# Tuning a helical minibinder against a Mycobacteriales protein

A lone phenylalanine stands out among the leucines, valines and prolines of a largely nonpolar site on the target, a Tat pathway signal sequence domain protein from Mycobacteriales. The starting design, a 65-residue minibinder, laid two helices across the strands and loops of this site. Every structure and every effect on binding described here came from computation, not experiment.

Target sequence: MLTTRRLVTGATVAAAAAAIAVPTAGTAHAAPATVYQIPASALAVSGLVVPGPYFASVTAQTTGKAGELRVSAPASPSICSSSAAGALVRIGYVGLTTGRSGGVTVKPCPYFLDPAPTSAVIHPGGGQALLSIQVTGSAAYPNAGQPSLPGVATVGVP

Starting binder: SERIRRIQELIDEGMEVHREMREIYERKAKYPDRPKEAEERDERRLRELEAENMAIYDEIMALVA

Co-folded model of the target and the binder:
């Protein structure tokens, strides 16, 4: 973050490098929320390119507007070169302060020919929000990234 | 805040479940020709972890309902 270097101007504070992001004036970014999901069948499917499990995660960013986040779940190039390339990701949310709930579906692989967007804006409202993530198949590839288990995390929403 | 604190505790437990599942899946991918007994042990453990993940998830969802 921009202000971290400016705060280290000769003070002898022995504080451990805190995982606290120092917000900048004007625009603040929420820390990425990581929500892991392990498809039970991904080992066999990903063996076409690179053997390994598919661990989906949510990236969340502020938009400059209160109460909302931009969310995506980008996959690695190796996942996008596997039979999981046709998977989609459902991102659900609940604002824990506001009670607002909903969800969006994004595509983790940007060149997959599916109408789902690569990112979407959600509106949980300010405060803490619960995010959930689950890999789903797509209409064209119902078994891509399947089966899967959901994951959850909390994230702060400005 | 008691509800939010409980949700965060459950999320921490779920992250431990996912960490162990990740280790098992990575081990299975790295060593595909392991002895049958080792493979069967990992598969049993994965089924336990899947059930635990779903129990944690269901409890979190009930708290946010």
């Amino acid at each position: 973050m921009l202000t971290t270097r400016r705060l280290v101007t000769g003070a002898t504070v022995a504080a451990a490098a805190a995982a606290i992001a120092v917000p900048t004036a004007g625009t603040a970014h929420a820390a990425p929320a990581t929500v892991y999901q392990i498809p039970a069948s991904a080992l066999a499917v990903s063996g076409l390119v690179v053997p390994g499990p598919y661990f989906a995660s949510v990236t969340a960013q502020t938009t400059g507007k209160a109460g909302e986040l931009r969310v995506s779940a980008p996959a690695s190039p190796s996942i996008c070169s596997s039979s999981a390339a046709g998977a989609l990701v459902r991102i659900g949310y609940v604002g824990l302060t506001t009670g607002r709930s909903g969800g969006v579906t994004v595509k983790p692989c940007p060149y997959f020919l599916d109408p789902a967007p690569t990112s979407a804006v959600i509106h949980p409202g300010g405060g803490q929000a619960l995010l959930s993530i689950q890999v789903t198949g797509s209409a064209a590839y119902p078994n891509a990234g399947q089966p899967s288990l959901p994951g959850v995390a909390t994230v702060g929403v400005p | 805040s008691e509800r939010i604190r409980r949700i965060q505790e459950l999320i921490d437990e779920g992250m431990e479940v996912h960490r162990e599942m990740r280790e098992i899946y990575e081990r299975k991918a790295k060593y595909p020709d392991r002895p049958k007994e080792a493979e069967e042990r990992d598969e049993r453990r994965l089924r336990e972890l899947e059930a635990e993940n779903m129990a944690i998830y269901d409890e979190i969802m009930a708290l946010v309902a």

Each variant carried one substitution in the running best, which at first was the starting design.

## 1. M to E at position 54

Binder M54, on helix 2, rested against target loop residues L149 and P150. Versus the running best, the glutamate variant was predicted to be the weaker binder. E54 only grazed target L149, suggesting that a carboxylate was a poor match for this nonpolar loop.

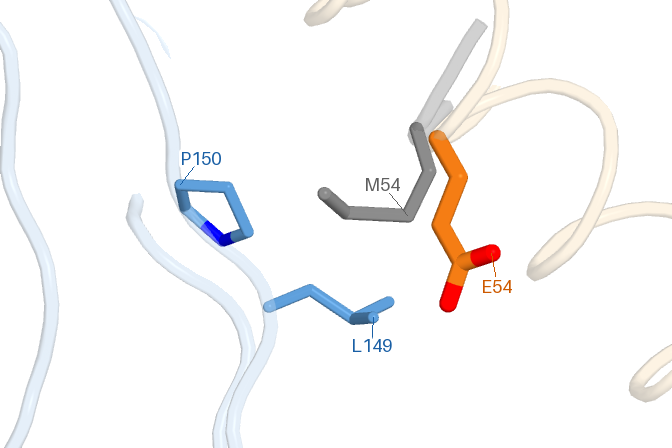
M to E at binder position 54, with the old side chain gray, the new one orange, and target L149 and P150 blue. The close-ups each come from a single predicted structure, whose polar contacts are dashed; the text follows the consensus of the predictions, so the two can differ.

## 2. I to G at position 60

Binder I60, on helix 2, packed against target strand residue L130. In the model, glycine appeared to leave the binder far worse at binding the target. No reliable pose emerged, but glycine removes the side chain and tends to loosen helices, and either effect could have contributed.

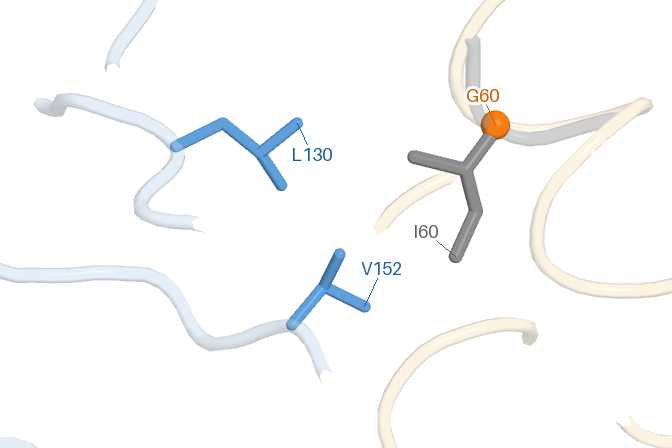
I to G at binder position 60, laid onto the earlier pose beside target L130 and V152.

## 3. R to M at position 3

Binder R3, early in helix 1, formed a hydrogen bond to the backbone of target L96. The methionine variant looked like a better binder in the prediction and became the running best.

M3 had no lasting contact with the target, but the pose shifted. Binder M15 met target P39, and binder H18 packed against and hydrogen-bonded to target S41, while binder V64 left target V94 and L96. The benefit may therefore have been indirect.

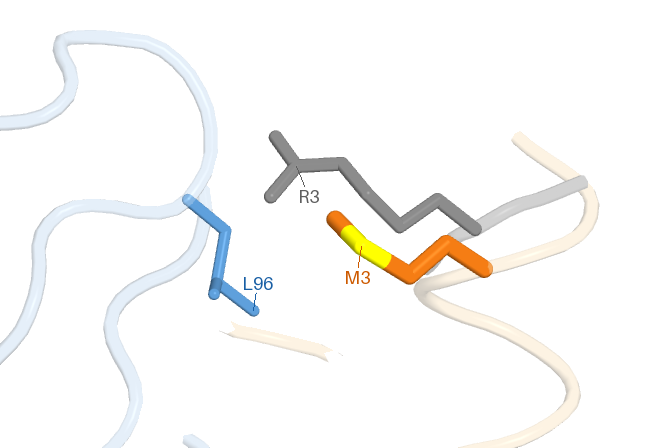
R to M at binder position 3, with target L96.

## 4. Y to A at position 57

Binder Y57, on helix 2, lay against target P150 and V152. With alanine, predicted engagement of the target waned sharply. The binder could not be placed with confidence, plausibly because a methyl group could not cover the surface beneath the ring.

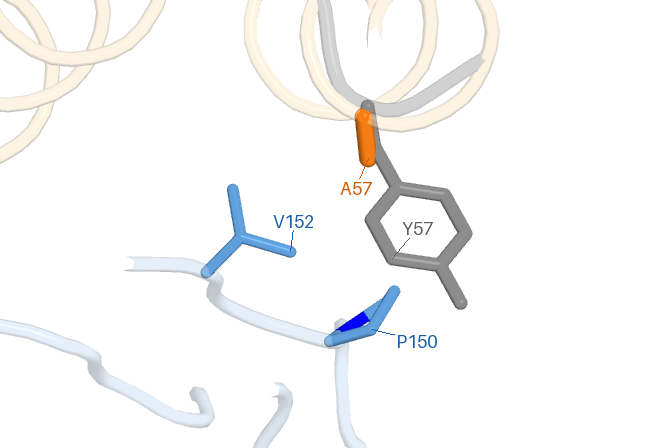
Y to A at binder position 57, laid onto the earlier pose beside target P150 and V152.

## 5. Y to R at position 57

Arginine next replaced the same tyrosine over target P150 and V152. Under this substitution, computed binding was far worse. R57 still reached both residues, but the binder moved, and its I4 and Y25 lost target L96 and L43, respectively. A flexible, charged chain was apparently no replacement for an aromatic ring.

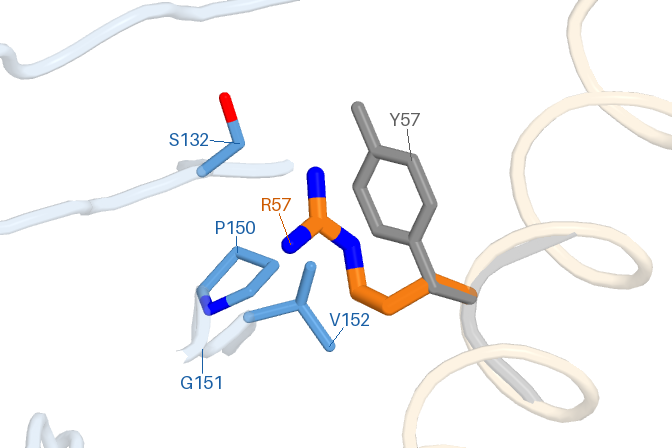
Y to R at binder position 57, with the old binder laid onto the new pose near target S132, P150, G151 and V152.

## 6. M to V at position 54

Valine replaced binder M54, the partner of target L149 and P150. Versus the running best, this variant was expected to bind more weakly. V54 only brushed target L149, and binder H18 lost target S41. Nonpolar character alone seemed insufficient, perhaps because valine lacks methionine's reach and suits helices less well.

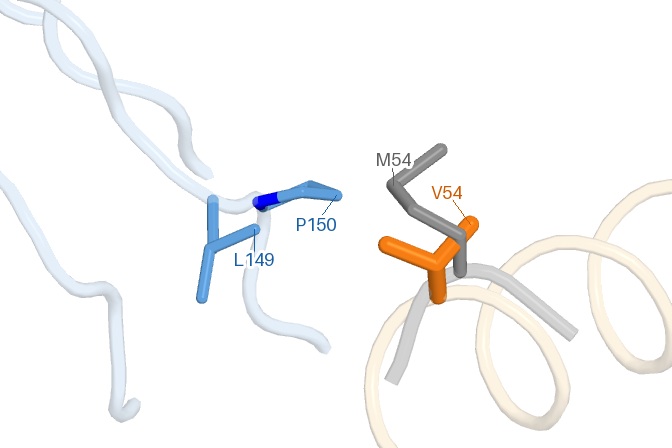
M to V at binder position 54, with target L149 and P150.

## 7. I to R at position 7

Binder I7, on helix 1, leaned on target L96. Arginine appeared to leave the modelled binder far worse at binding. R7 kept that contact, but binder I4 lost it, and binder I11 traded target V152 for L130. Fitting a long, charged side chain beside leucine may have displaced the neighboring packing.

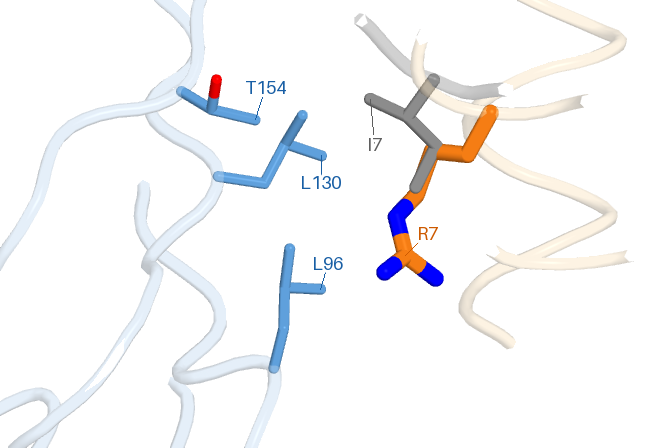
I to R at binder position 7, with target L96, L130 and T154.

## 8. I to W at position 60

Tryptophan replaced binder I60, which sat against target L130. In the prediction, this variant looked like a far worse binder than the running best. It yielded no trustworthy pose, so crowding was only a possible cause. Taken with the glycine result, it suggested a need for a side chain of intermediate size.

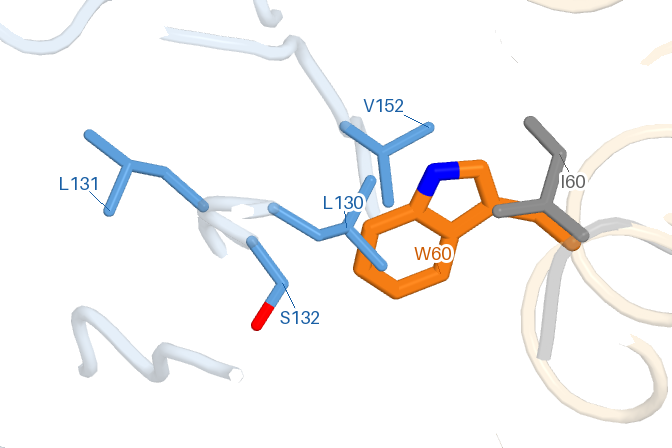
I to W at binder position 60, laid onto the earlier pose beside target L130, L131, S132 and V152.

## 9. I to N at position 11

Binder I11, on helix 1, covered target strand residues V152 and A153. Computed engagement by the asparagine variant fell steeply. N11 retained only target A153, and binder H18 lost its hydrogen bond to target S41. An amide probably gained little in exchange for shedding water against these nonpolar side chains.

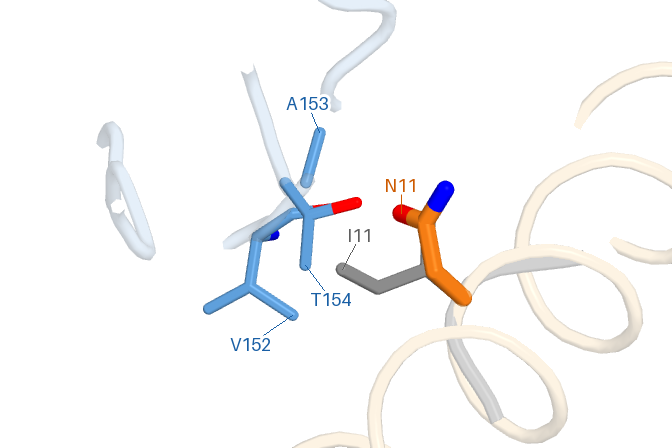
I to N at binder position 11, with the old binder laid onto the new pose near target V152, A153 and T154.

## 10. V to R at position 64

Binder V64, near the end of helix 2, touched target L130. With arginine there, predicted binding was much worse. R64 lay against target V94 and L96 instead, and binder H18 parted from target S41. The new contacts apparently did not repay the cost of bringing a charge to a nonpolar patch.

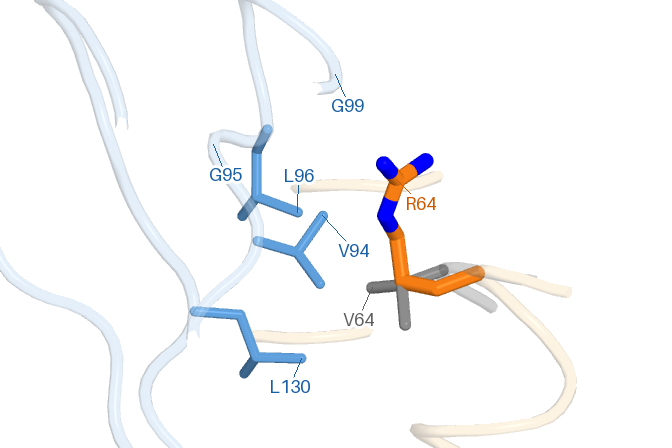
V to R at binder position 64, with target V94, G95, L96, G99 and L130.

## 11. Y to W at position 57

Tryptophan took the place of binder Y57 over target P150 and V152. Versus the running best, it was predicted to give the weaker binder. W57 kept both partners and added target S132, while binder M21 gained target L149 and binder H18 lost target S41. The larger ring may have fitted locally at the expense of the overall pose.

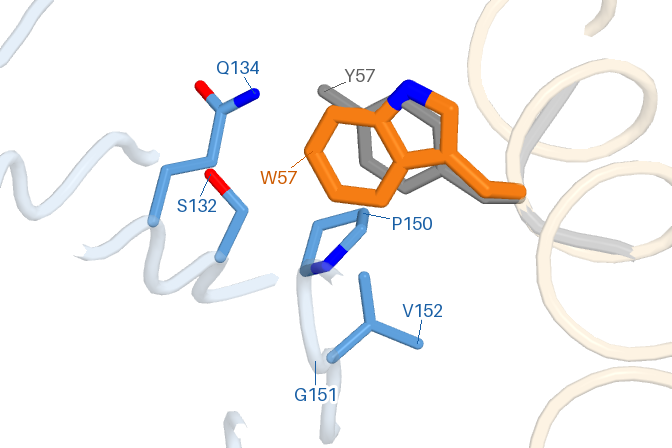
Y to W at binder position 57, with the old binder laid onto the new pose near target S132, Q134, P150 and V152.

## 12. Y to I at position 57

Isoleucine replaced binder Y57, whose ring covered target P150 and V152. In the model, this appeared to leave the binder worse at binding. I57 held both contacts, but binder H18 and Y25 lost target S41 and L43, respectively. Isoleucine and tryptophan cost less than alanine and arginine, suggesting that nonpolar bulk mattered and that tyrosine supplied it in the best shape.

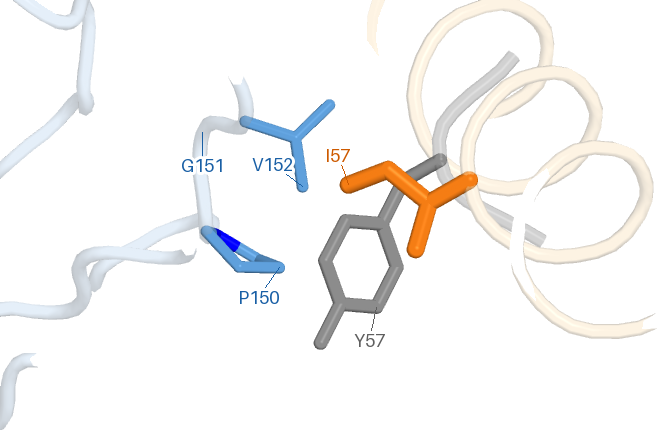
Y to I at binder position 57, with target P150, G151 and V152.

## 13. Y to M at position 25

Binder Y25, on helix 1, contacted target L43, P53 and F55. The methionine variant looked neither better nor worse in predicted binding, so tyrosine stayed. M25 touched only target P53, and binder H18 lost its hydrogen bond to target S41. Binder M21 and V64 gained target L149 and V94, respectively, which may have offset those losses.

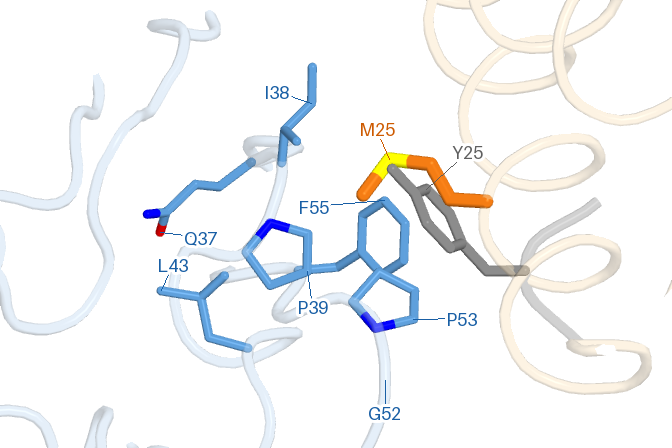
Y to M at binder position 25, with target residues including L43, P53 and F55.

## 14. M to E at position 54

Glutamate again replaced binder M54 against target L149 and P150, this time in the design carrying M3. Modelled engagement of the target waned. E54 made no persistent contact, and binder M15 and H18 lost target P39 and S41, respectively. The loop seemed to prefer methionine in both backgrounds.

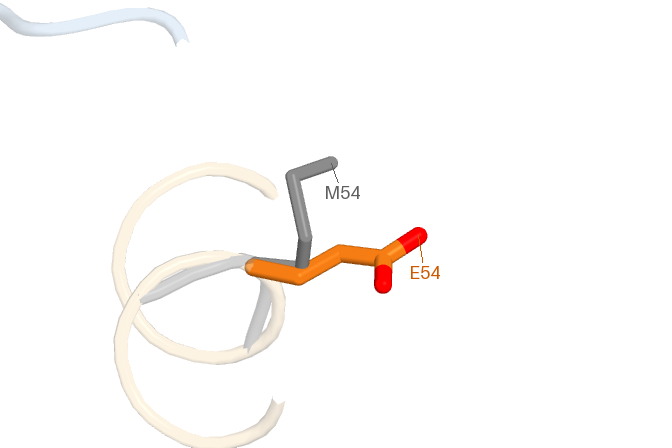
M to E at binder position 54, with the old binder laid onto the new pose and no target residue near enough to draw.

## 15. M to I at position 15

Binder M15, on helix 1, rested on target P39. Under the isoleucine substitution, predicted binding was far better, and this variant became the running best.

In the shifted pose, I15 packed against target Y36. Binder Q8 and I11 joined it there, and I11 also gained target Q37 while leaving V152. The compact, branched side chain probably helped the helix settle around the target's tyrosine ring. Binder H18 lost target S41 here too, so that contact was evidently dispensable.

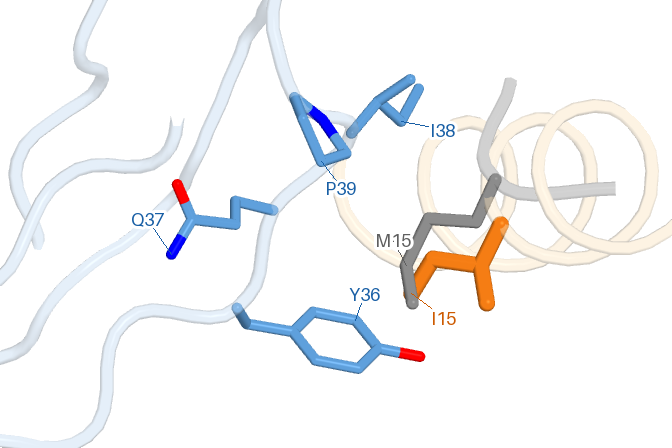
M to I at binder position 15, with target Y36, Q37, I38 and P39.

## 16. D to A at position 12

In the new running best, binder D12 formed a hydrogen bond to target Y36. The alanine variant was predicted to be much the weaker binder. A12 had no stable contact, binder Q8 and I11 left target Y36, and I11 returned to target V152 and T154. The aspartate had probably helped hold the helix against the tyrosine.

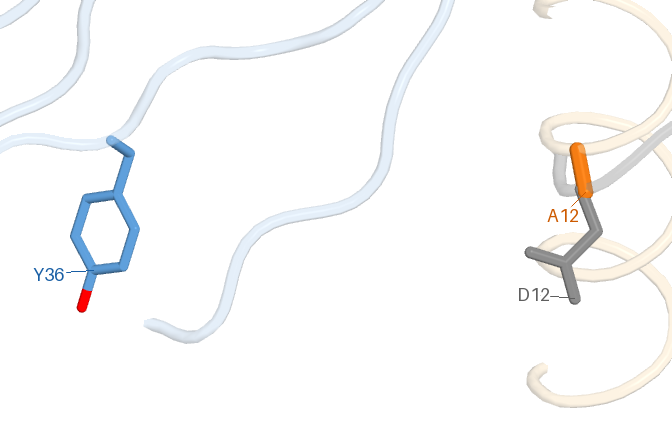
D to A at binder position 12, with target Y36.

## The resulting design

The overall best was variant 15, which carried R to M at position 3 and M to I at position 15. Its interface was modelled with confidence, and it was predicted to bind far better than the starting design.

Final binder: SEMIRRIQELIDEGIEVHREMREIYERKAKYPDRPKEAEERDERRLRELEAENMAIYDEIMALVA

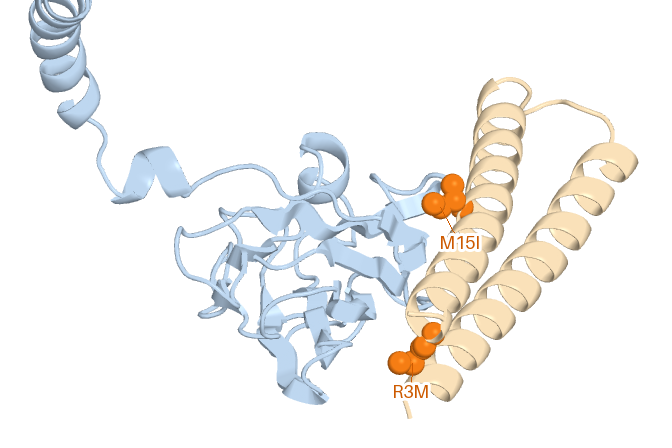
The final complex, with the target pale blue, the binder pale orange, and the side chains that differ from the start as orange spheres.

## What this target wants from a binder

On binder helix 1, the predictions favored isoleucines at positions 7, 11 and 15, with the first facing target L96 and the others gathered around target Y36. They also favored a hydrogen-bonding aspartate at binder position 12 beside that tyrosine. Methionine was preferred to arginine at binder position 3, despite making no lasting contact, and was tolerated at position 25.

On binder helix 2, they favored a long nonpolar methionine at 54 against target P150, a tyrosine at 57 over target P150 and V152, and branched aliphatic residues at 60 and 64 against target L130. They disfavored charged or polar replacements at the nonpolar contacts, shortened side chains at binder positions 12, 54, 57 and 60, and the bulk of tryptophan at 57 or 60.